Scientist: The target is a YCII-related protein, with this sequence: MFIVLLKYVKPLNVVENFLQEHVDFLDKHYKRNSFIFSGRRDPRIGGVILVNSDDEVAVQEILMEDPFYNLHLLNMPTSFHHLLTVKRVY

The starting minibinder is: MSEEEERRELAEVLERVKADLEKPPGTPTIIFVDSPRPDVIEVLRELLREIMGAEVRGPDRAAQ

Predicted complex (target, then binder):
């Protein structure tokens, strides 16, 4: 399972112009049981998504569908240098 | 998984979320949580609500 902390790279008033497209993307992945919950950050610098997957590549592919990414309102790690992982040792 | 190991994992998640709040805008932070039970998911929901001041919801536009 992944906690995704999204961070806008554009002003909030620009981001708000495309909220419906982002909501449609969220709804698609809720219907597929890929997203568990989501919320906005306070201050409104981004959002949070809890993703029901154990596959990092699958999560990245899902996040690349986000209109916020395609509209350049978010950066997306194309390398995993910024990926933070918490794992248990068995 | 032992209860102690779960508490340790949740504490690590909390610390990473707190550290992200101090970072400038930019690349998303992604945290992997291994095999959470449903009660752990509810704890994560409440912790994220409390720490971030975020309105945490089901399928709507609250994630933006």
């Amino acid at each position: 399972m992944f906690i995704v902390l999204l961070k806008y790279v554009k002003p909030l008033n620009v981001v708000e112009n495309f909220l419906q497209e982002h909501v449609d993307f969220l709804d698609k992945h809720y219907k597929r049981n890929s997203f568990i919950f989501s919320g906005r950050r306070d201050p409104r610098i981004g959002g949070v998504i809890l993703v029901n997957s154990d596959d990092e590549v699958a999560v990245q592919e899902i996040l690349m569908e986000d209109p916020f990414y395609n509209l350049h309102l978010l950066n997306m790690p194309t390398s995993f240098h910024h990926l933070l992982t918490v794992k248990r040792v068995y | 998984m032992s209860e102690e190991e779960e508490r340790r994992e949740l504490a690590e998640v909390l610390e990473r979320v707190k550290a992200d709040l101090e970072k400038p805008p930019g690349t998303p932070t992604i945290i992997f949580v291994d095999s959470p039970r449903p009660d752990v998911i509810e704890v994560l929901r409440e912790l994220l609500r409390e720490i971030m001041g975020a309105e945490v919801r089901g399928p709507d536009r609250a994630a933006q």

Colleague: All structures and binding outcomes here are predictions, with no experiments behind them.

Scientist: The first trial changes the binder's aspartate 20 to histidine and leucine 48 to valine. Worth it?

Colleague: Probably not; binding is predicted to fall, so the starting design stays the parent. Its Asp20, in the first helix, touches target Leu5 and forms salt bridges with Lys7 and Arg41, while its Leu48, in the second helix, rests against target Phe37. The variant cannot be placed reliably. Losing the negative charge or shortening the hydrophobic side chain could each be responsible.

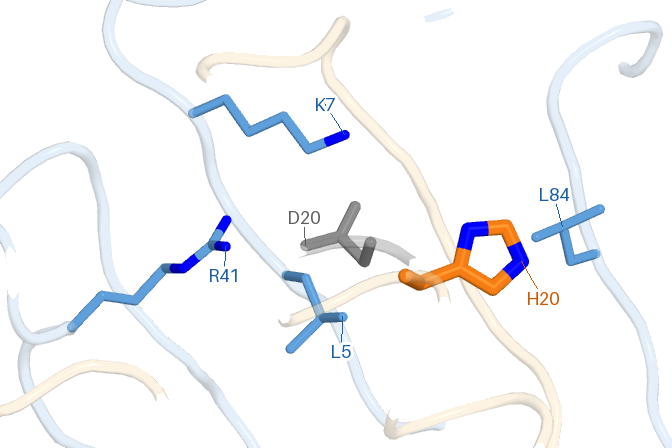
Aspartate 20 to histidine, overlaid on the parent's pose, with the old side chain gray, the new one orange, and target Leu5, Lys7, Arg41 and Leu84 blue. Throughout, dashed lines are the polar contacts of just the one model drawn; a bond that most other predictions lack is treated as absent in the text.

Scientist: Is arginine 16 to lysine, with lysine 23 to serine, a favourable change?

Colleague: It is predicted to be neutral, and the parent stays. Binder Arg16, in the first helix, only grazes target Leu84, Thr85 and Val86, whereas lysine settles against Leu84. In the binder's following loop, Ser23 turns a marginal contact with target Lys7 into a hydrogen bond. Other contacts come and go, with no apparent net benefit.

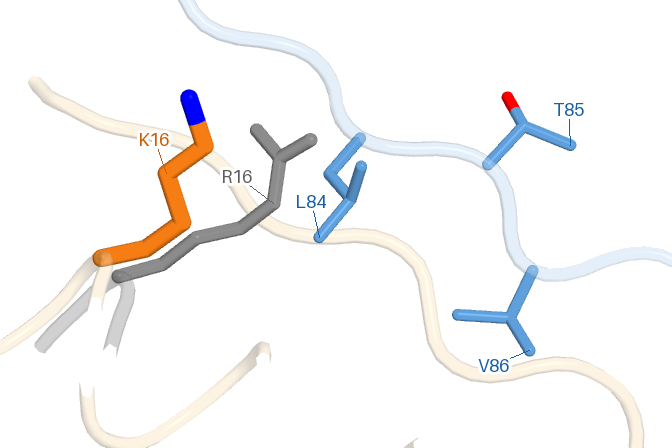
Arginine 16 to lysine, beside target Leu84, Thr85 and Val86.

Scientist: Threonine 27 to alanine and methionine 52 to asparagine: good idea or bad?

Colleague: Good idea; predicted affinity rises, and this becomes the parent. Binder loop residue 27 trades contact with target Pro77 for a backbone hydrogen bond to Lys7. In the second helix, binder Asn52 gives up methionine's contacts with target Leu5, Arg41 and Val48 but keeps the backbone bond to Asp42. That packing seems dispensable, though neither edit can take the credit alone.

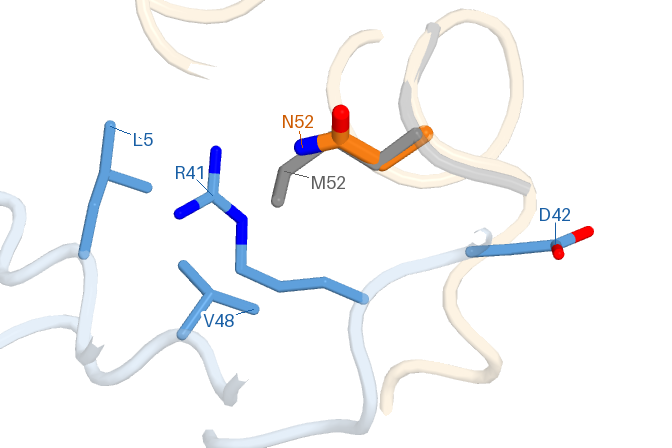
Methionine 52 to asparagine, among target Leu5, Arg41, Asp42 and Val48.

Scientist: With phenylalanine 32 to valine and arginine 61 to tryptophan, is it expected to bind more tightly than the parent?

Colleague: No, less tightly by prediction, so both are dropped. In the parent, Phe32 on the binder's strand meets target Phe2, and Arg61 in its tail meets target Val23. The variant has no dependable docked arrangement, so contacts cannot tell us which edit does the harm.

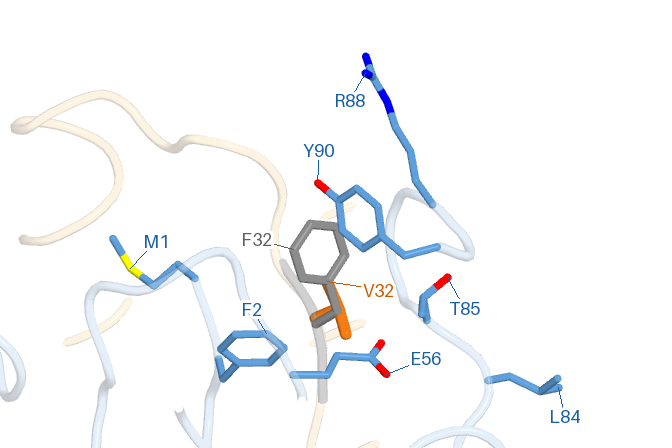
Phenylalanine 32 to valine, with target residues including Met1, Phe2 and Glu56.

Scientist: Does phenylalanine 32 to proline, with valine 56 to leucine, leave predicted affinity intact?

Colleague: Predicted affinity actually increases, and both carry forward. Binder Pro32 still touches target Phe2, and binder Leu56, in the tail, still touches target Phe37. The binder's Ile30 also gains contact with target Glu56. Position 32 evidently needs no aromatic ring. Proline may steady the backbone, or leucine may cover Phe37 better.

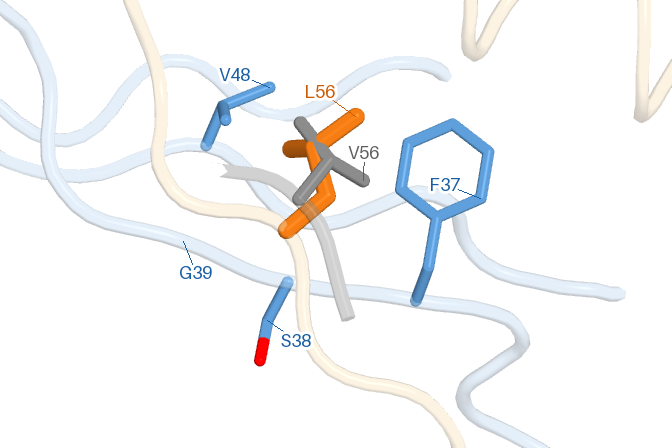
Valine 56 to leucine, near target Phe37, Ser38, Gly39 and Val48.

Scientist: What about leucine 14 to tyrosine and proline 36 to lysine? Worth making?

Colleague: Probably, yes. A gain in binding is predicted, making this the parent. Neither position, one in the first helix and one in the loop after the strand, holds a lasting target contact before or after. The effect may be indirect: binder Leu48 now reaches target Ile3 and Val48, and binder Pro28 regains target Pro77.

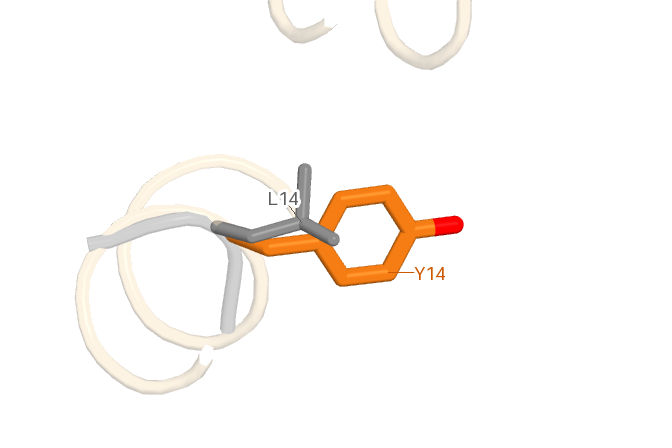
Leucine 14 to tyrosine, with no target residue near enough to draw.

Scientist: Are valine 17 to leucine, aspartate 20 to glutamate and aspartate 34 to lysine favourable together?

Colleague: Yes, favourable in the prediction, and all are kept. Binder Glu20 preserves the salt bridges to target Lys7 and Arg41, and both it and binder Lys23 gain backbone hydrogen bonds to Lys7. Binder Leu17 only brushes target Ile3 and Leu5, where valine sat against Leu5, and loop residue 34 has no stable contact either way. The added bonding may help, but the edits are not separated.

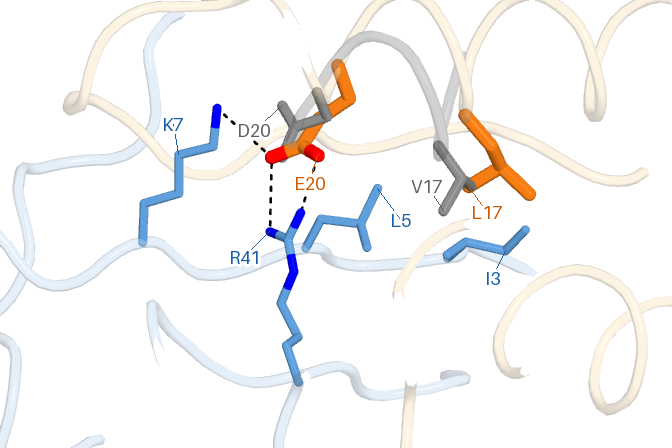
Aspartate 20 to glutamate and valine 17 to leucine, facing target Ile3, Leu5, Lys7 and Arg41.

Scientist: Alanine 27 to threonine and asparagine 52 to glutamate: good or bad for binding?

Colleague: Bad; predicted binding drops sharply, and the parent stays. Binder Thr27 touches target Pro77 as alanine does, and binder Glu52 adds a salt bridge to target Arg41. However, backbone bonds vanish between binder Lys23 and target Lys7, and between binder Gly53 and target Asp42. An acid so near Asp42 may cost more than its salt bridge returns.

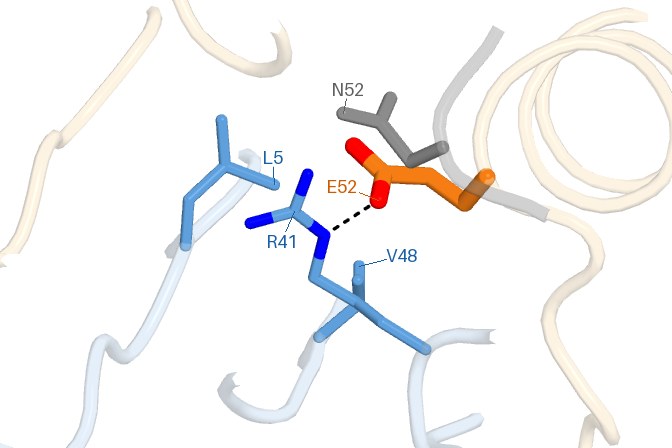
Asparagine 52 to glutamate, beside target Leu5, Arg41 and Val48.

Scientist: Does arginine 45 to histidine, with alanine 63 to valine, give tighter modelled binding?

Colleague: No, it is modelled as much weaker, so neither is kept. Binder His45, in the second helix, retains contact with target Phe37. In the tail, where alanine hardly reaches the target, valine meets target Val23 and makes a backbone bond to Arg40. But binder Glu20 loses its salt bridge to target Arg41 and its backbone bond to Lys7, which may outweigh those gains.

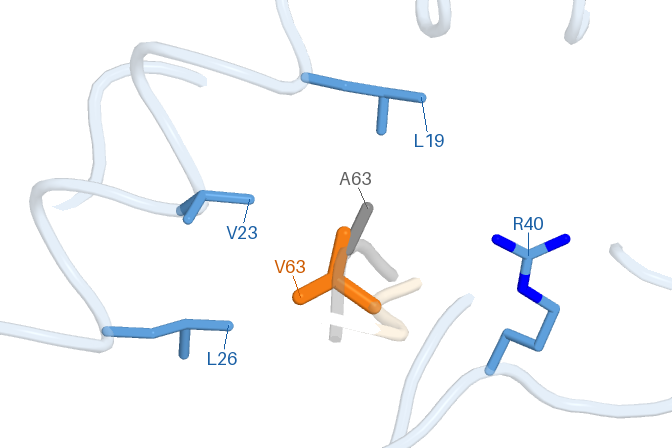
Alanine 63 to valine, near target Leu19, Val23, Leu26 and Arg40.

Scientist: Is affinity expected to survive proline 24 to arginine and alanine 63 to leucine?

Colleague: No, predicted affinity falls steeply, and the parent stands. Binder Pro24 only skims target Lys7, and binder Ala63 lies loosely by target Leu19, Val23 and Arg40. No trustworthy pose emerges for the variant. Arginine might loosen the loop or repel Lys7, and leucine might crowd the tail, but both are conjecture.

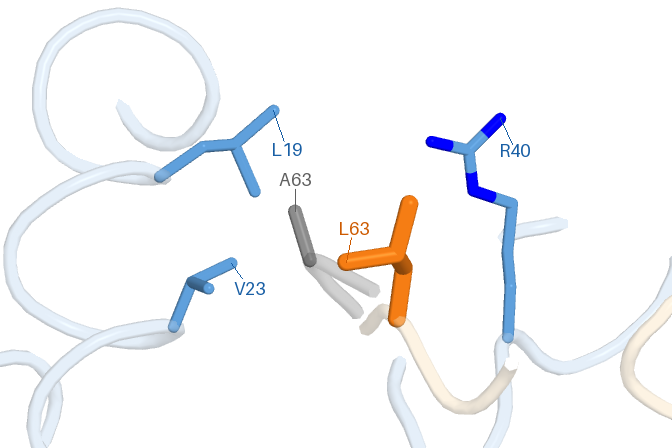
Alanine 63 to leucine, with target Leu19, Val23 and Arg40.

Scientist: Would alanine 27 to isoleucine and proline 59 to alanine be worth it?

Colleague: Probably not; a large loss of binding is predicted, so the pair is discarded. Binder residue 27 moves from target Pro77 to Asn75, and tail residue 59 nearly lets go of target Tyr30. Binder Glu20 and Lys23 lose their backbone bonds to target Lys7. As with threonine, a branched side chain at 27 may distort the loop that holds Lys7.

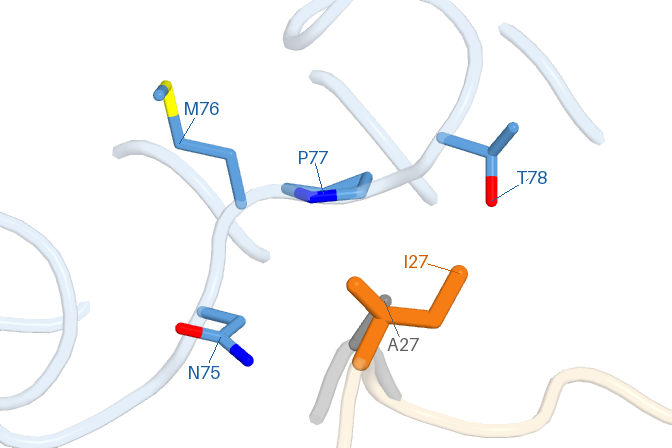
Alanine 27 to isoleucine, alongside target Asn75, Met76, Pro77 and Thr78.

Scientist: Could you say whether proline 25 to glutamate, with leucine 44 to valine, is favourable?

Colleague: It is predicted to be unfavourable, and the parent is unchanged. Binder loop residue 25 remains at the fringe of target Lys7, and binder Val44, in the second helix, keeps leucine's contacts with target Ile3 and Leu50. Farther off, binder Glu20 loses its contact with target Leu5, its backbone bond to Lys7 and its salt bridge to Arg41, which may explain the decline.

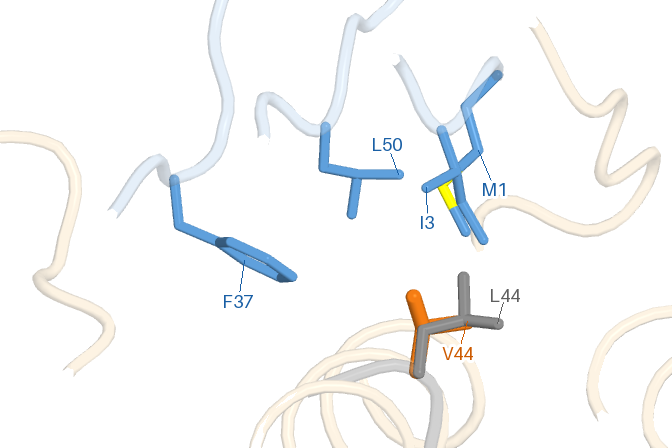
Leucine 44 to valine, facing target Met1, Ile3, Phe37 and Leu50.

Scientist: Arginine 45 to tyrosine and glutamate 55 to alanine: good idea or bad?

Colleague: Bad idea; computed binding drops a long way, so neither carries forward. Binder Tyr45 still lies against target Phe37, and binder Ala55, in the tail, keeps the backbone pairing with target Arg40. Backbone bonds to target Lys7 and Asp42 are lost elsewhere. Both replacements of Arg45 accompany large losses, which suggests arginine matters, though each comes with another edit.

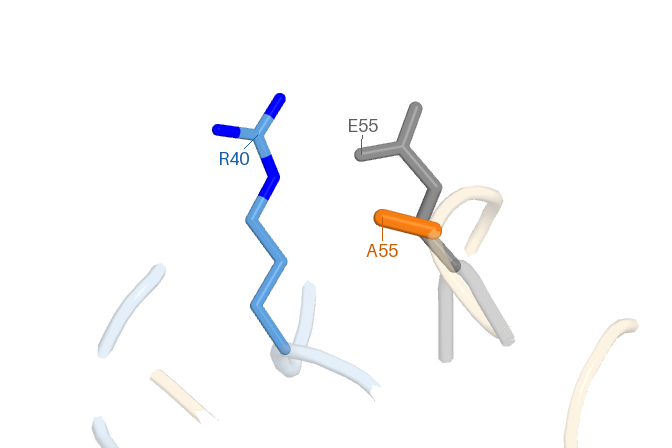
Glutamate 55 to alanine, next to target Arg40.

Scientist: With leucine 44 to isoleucine and proline 59 to alanine, is binding predicted to be tighter than the parent's?

Colleague: Yes, tighter in the prediction, and this is the new parent. Binder Ile44 keeps target Ile3 but releases Leu50, and binder Ala59 only grazes target Tyr30. The gains lie elsewhere: binder Leu17 settles onto target Leu5, and binder Asn52 makes a backbone bond to target Arg41. Since Ala59 is tolerated here, Ile27 looks the likelier cause of the loss when those two are paired.

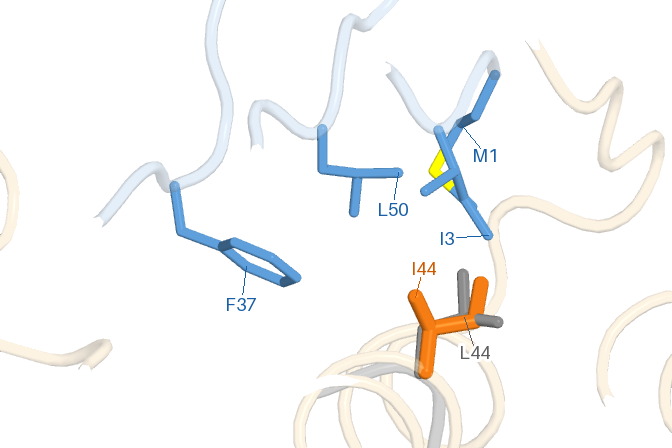
Leucine 44 to isoleucine, among target Met1, Ile3, Phe37 and Leu50.

Scientist: Do asparagine 52 to glutamate and alanine 59 to serine leave computed affinity intact?

Colleague: No, computed affinity drops, and the parent stays. Binder Ser59 makes fuller contact with target Tyr30. Binder Glu52 again forms a salt bridge with target Arg41, while binder Glu20 loses its own, so the acids may compete here. Both trials containing Glu52 lose ground and a backbone bond to target Lys7, suggesting that it unsettles this region.

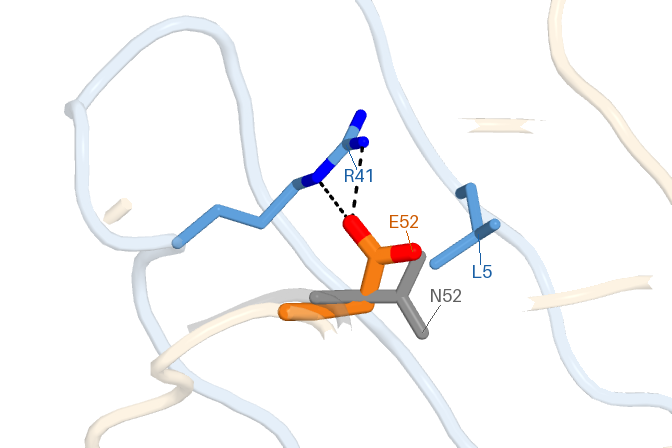
Asparagine 52 to glutamate, with target Leu5 and Arg41.

Scientist: Is proline 32 to phenylalanine, with glutamine 64 to leucine, worth making?

Colleague: Probably not; binding is predicted to fall greatly, and both are dropped. The binder's terminal Gln64 nestles against target His22, Leu26, Gly39 and Gly47, hydrogen bonding to His22 and the backbone of Val48. Leucine has no side-chain amide and keeps only a backbone bond to target Tyr8. The pose also shifts, with binder Phe32 pairing with the backbone of target His81 and Leu83. Losing the polar anchor is a plausible cause, though Phe32 may contribute.

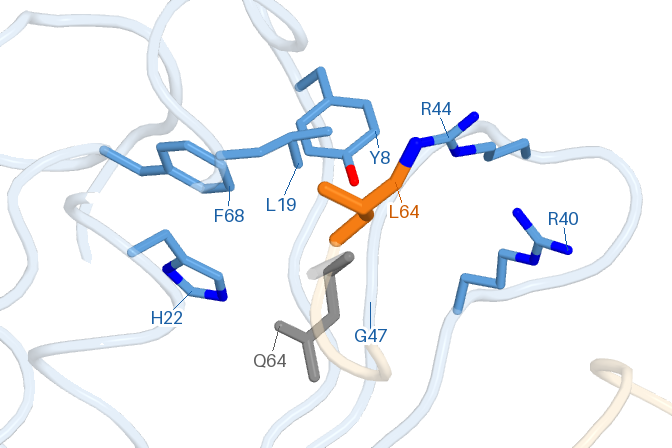
Glutamine 64 to leucine, with target residues including Tyr8, His22 and Gly47.

Scientist: Is isoleucine 30 to phenylalanine, plus alanine 59 to glutamine, favourable?

Colleague: No, the prediction is unfavourable, so the parent remains. On the binder's strand, Ile30 touches target Phe2, Glu56 and Leu63. Phenylalanine keeps Leu63 but swaps the others for target Val4, Val59, Gln60 and Pro77, while binder Gln59 leans on target Tyr30. The contacts don't clearly explain the loss; the ring may simply fit less well.

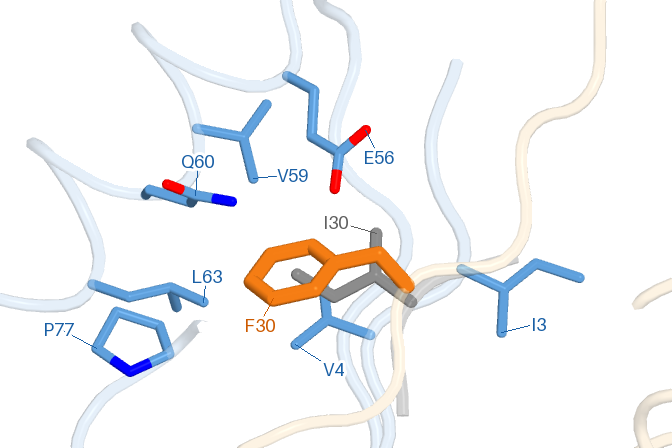
Isoleucine 30 to phenylalanine, with target residues including Val4, Glu56, Leu63 and Pro77.

Scientist: Glutamate 20 to aspartate and alanine 59 to proline: good or bad?

Colleague: Neither, really. Predicted binding holds steady, and the parent is retained. Binder Asp20 makes the same contacts as glutamate with target Leu5, Lys7 and Arg41, and binder Pro59 restores packing against target Tyr30. At position 20, charge seems to matter more than length.

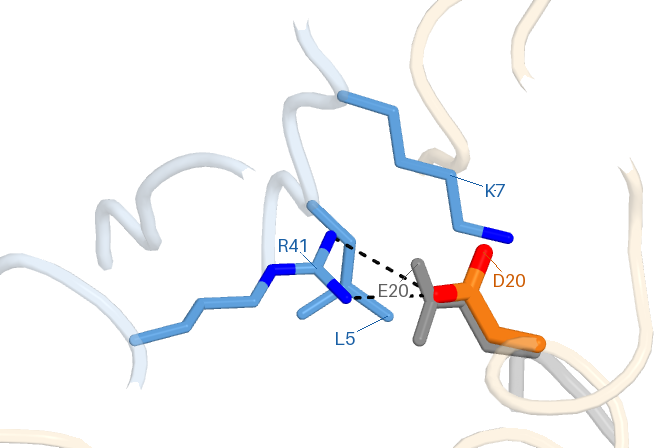
Glutamate 20 to aspartate, facing target Leu5, Lys7 and Arg41.

Scientist: Which design comes out best overall?

Colleague: The parent formed by leucine 44 to isoleucine and proline 59 to alanine. It also carries Tyr14, Leu17, Glu20, Ala27, Pro32, Lys34, Lys36, Asn52 and Leu56. Its interface is confidently modelled, and it is predicted to bind far better than the start.

Its sequence is: MSEEEERRELAEVYERLKAELEKPPGAPTIIPVKSKRPDVIEVIRELLREINGAELRGADRAAQ

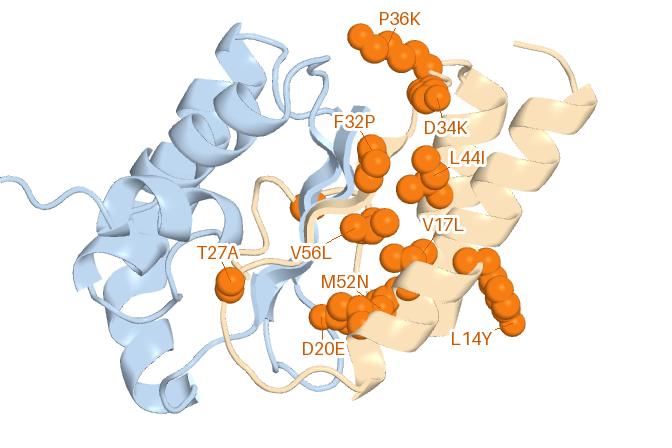
The final complex, with the target pale blue, the binder pale orange and side chains that differ from the start as orange spheres.

Scientist: So what does this target want from a binder?

Colleague: The predictions favour a binder strand whose Thr29, Ile31 and Val33 pair with the backbone of target Leu5, Ile3 and Met1. Beside it, aliphatic side chains at binder positions 41, 44, 48 and 56 cover the hydrophobic patch around target Ile3 and Phe37. Polar contacts surround this: an acid at binder 20 for target Lys7 and Arg41, binder Lys36 for target Asp54, binder Gln64 for target His22, and backbone bonds from binder 53 and 55 to target Asp42 and Arg40.

They also favour keeping the binder's Ala27, Ile30, Arg45, Asn52 and Ala63, and disfavour extra bulk at 27, 30 or 63, an acid at 52 and leucine at 64. These are inferences from combined edits, but one pattern recurs: a new local contact tends not to improve predicted binding when the bonds around target Lys7, Arg41 and Asp42 give way.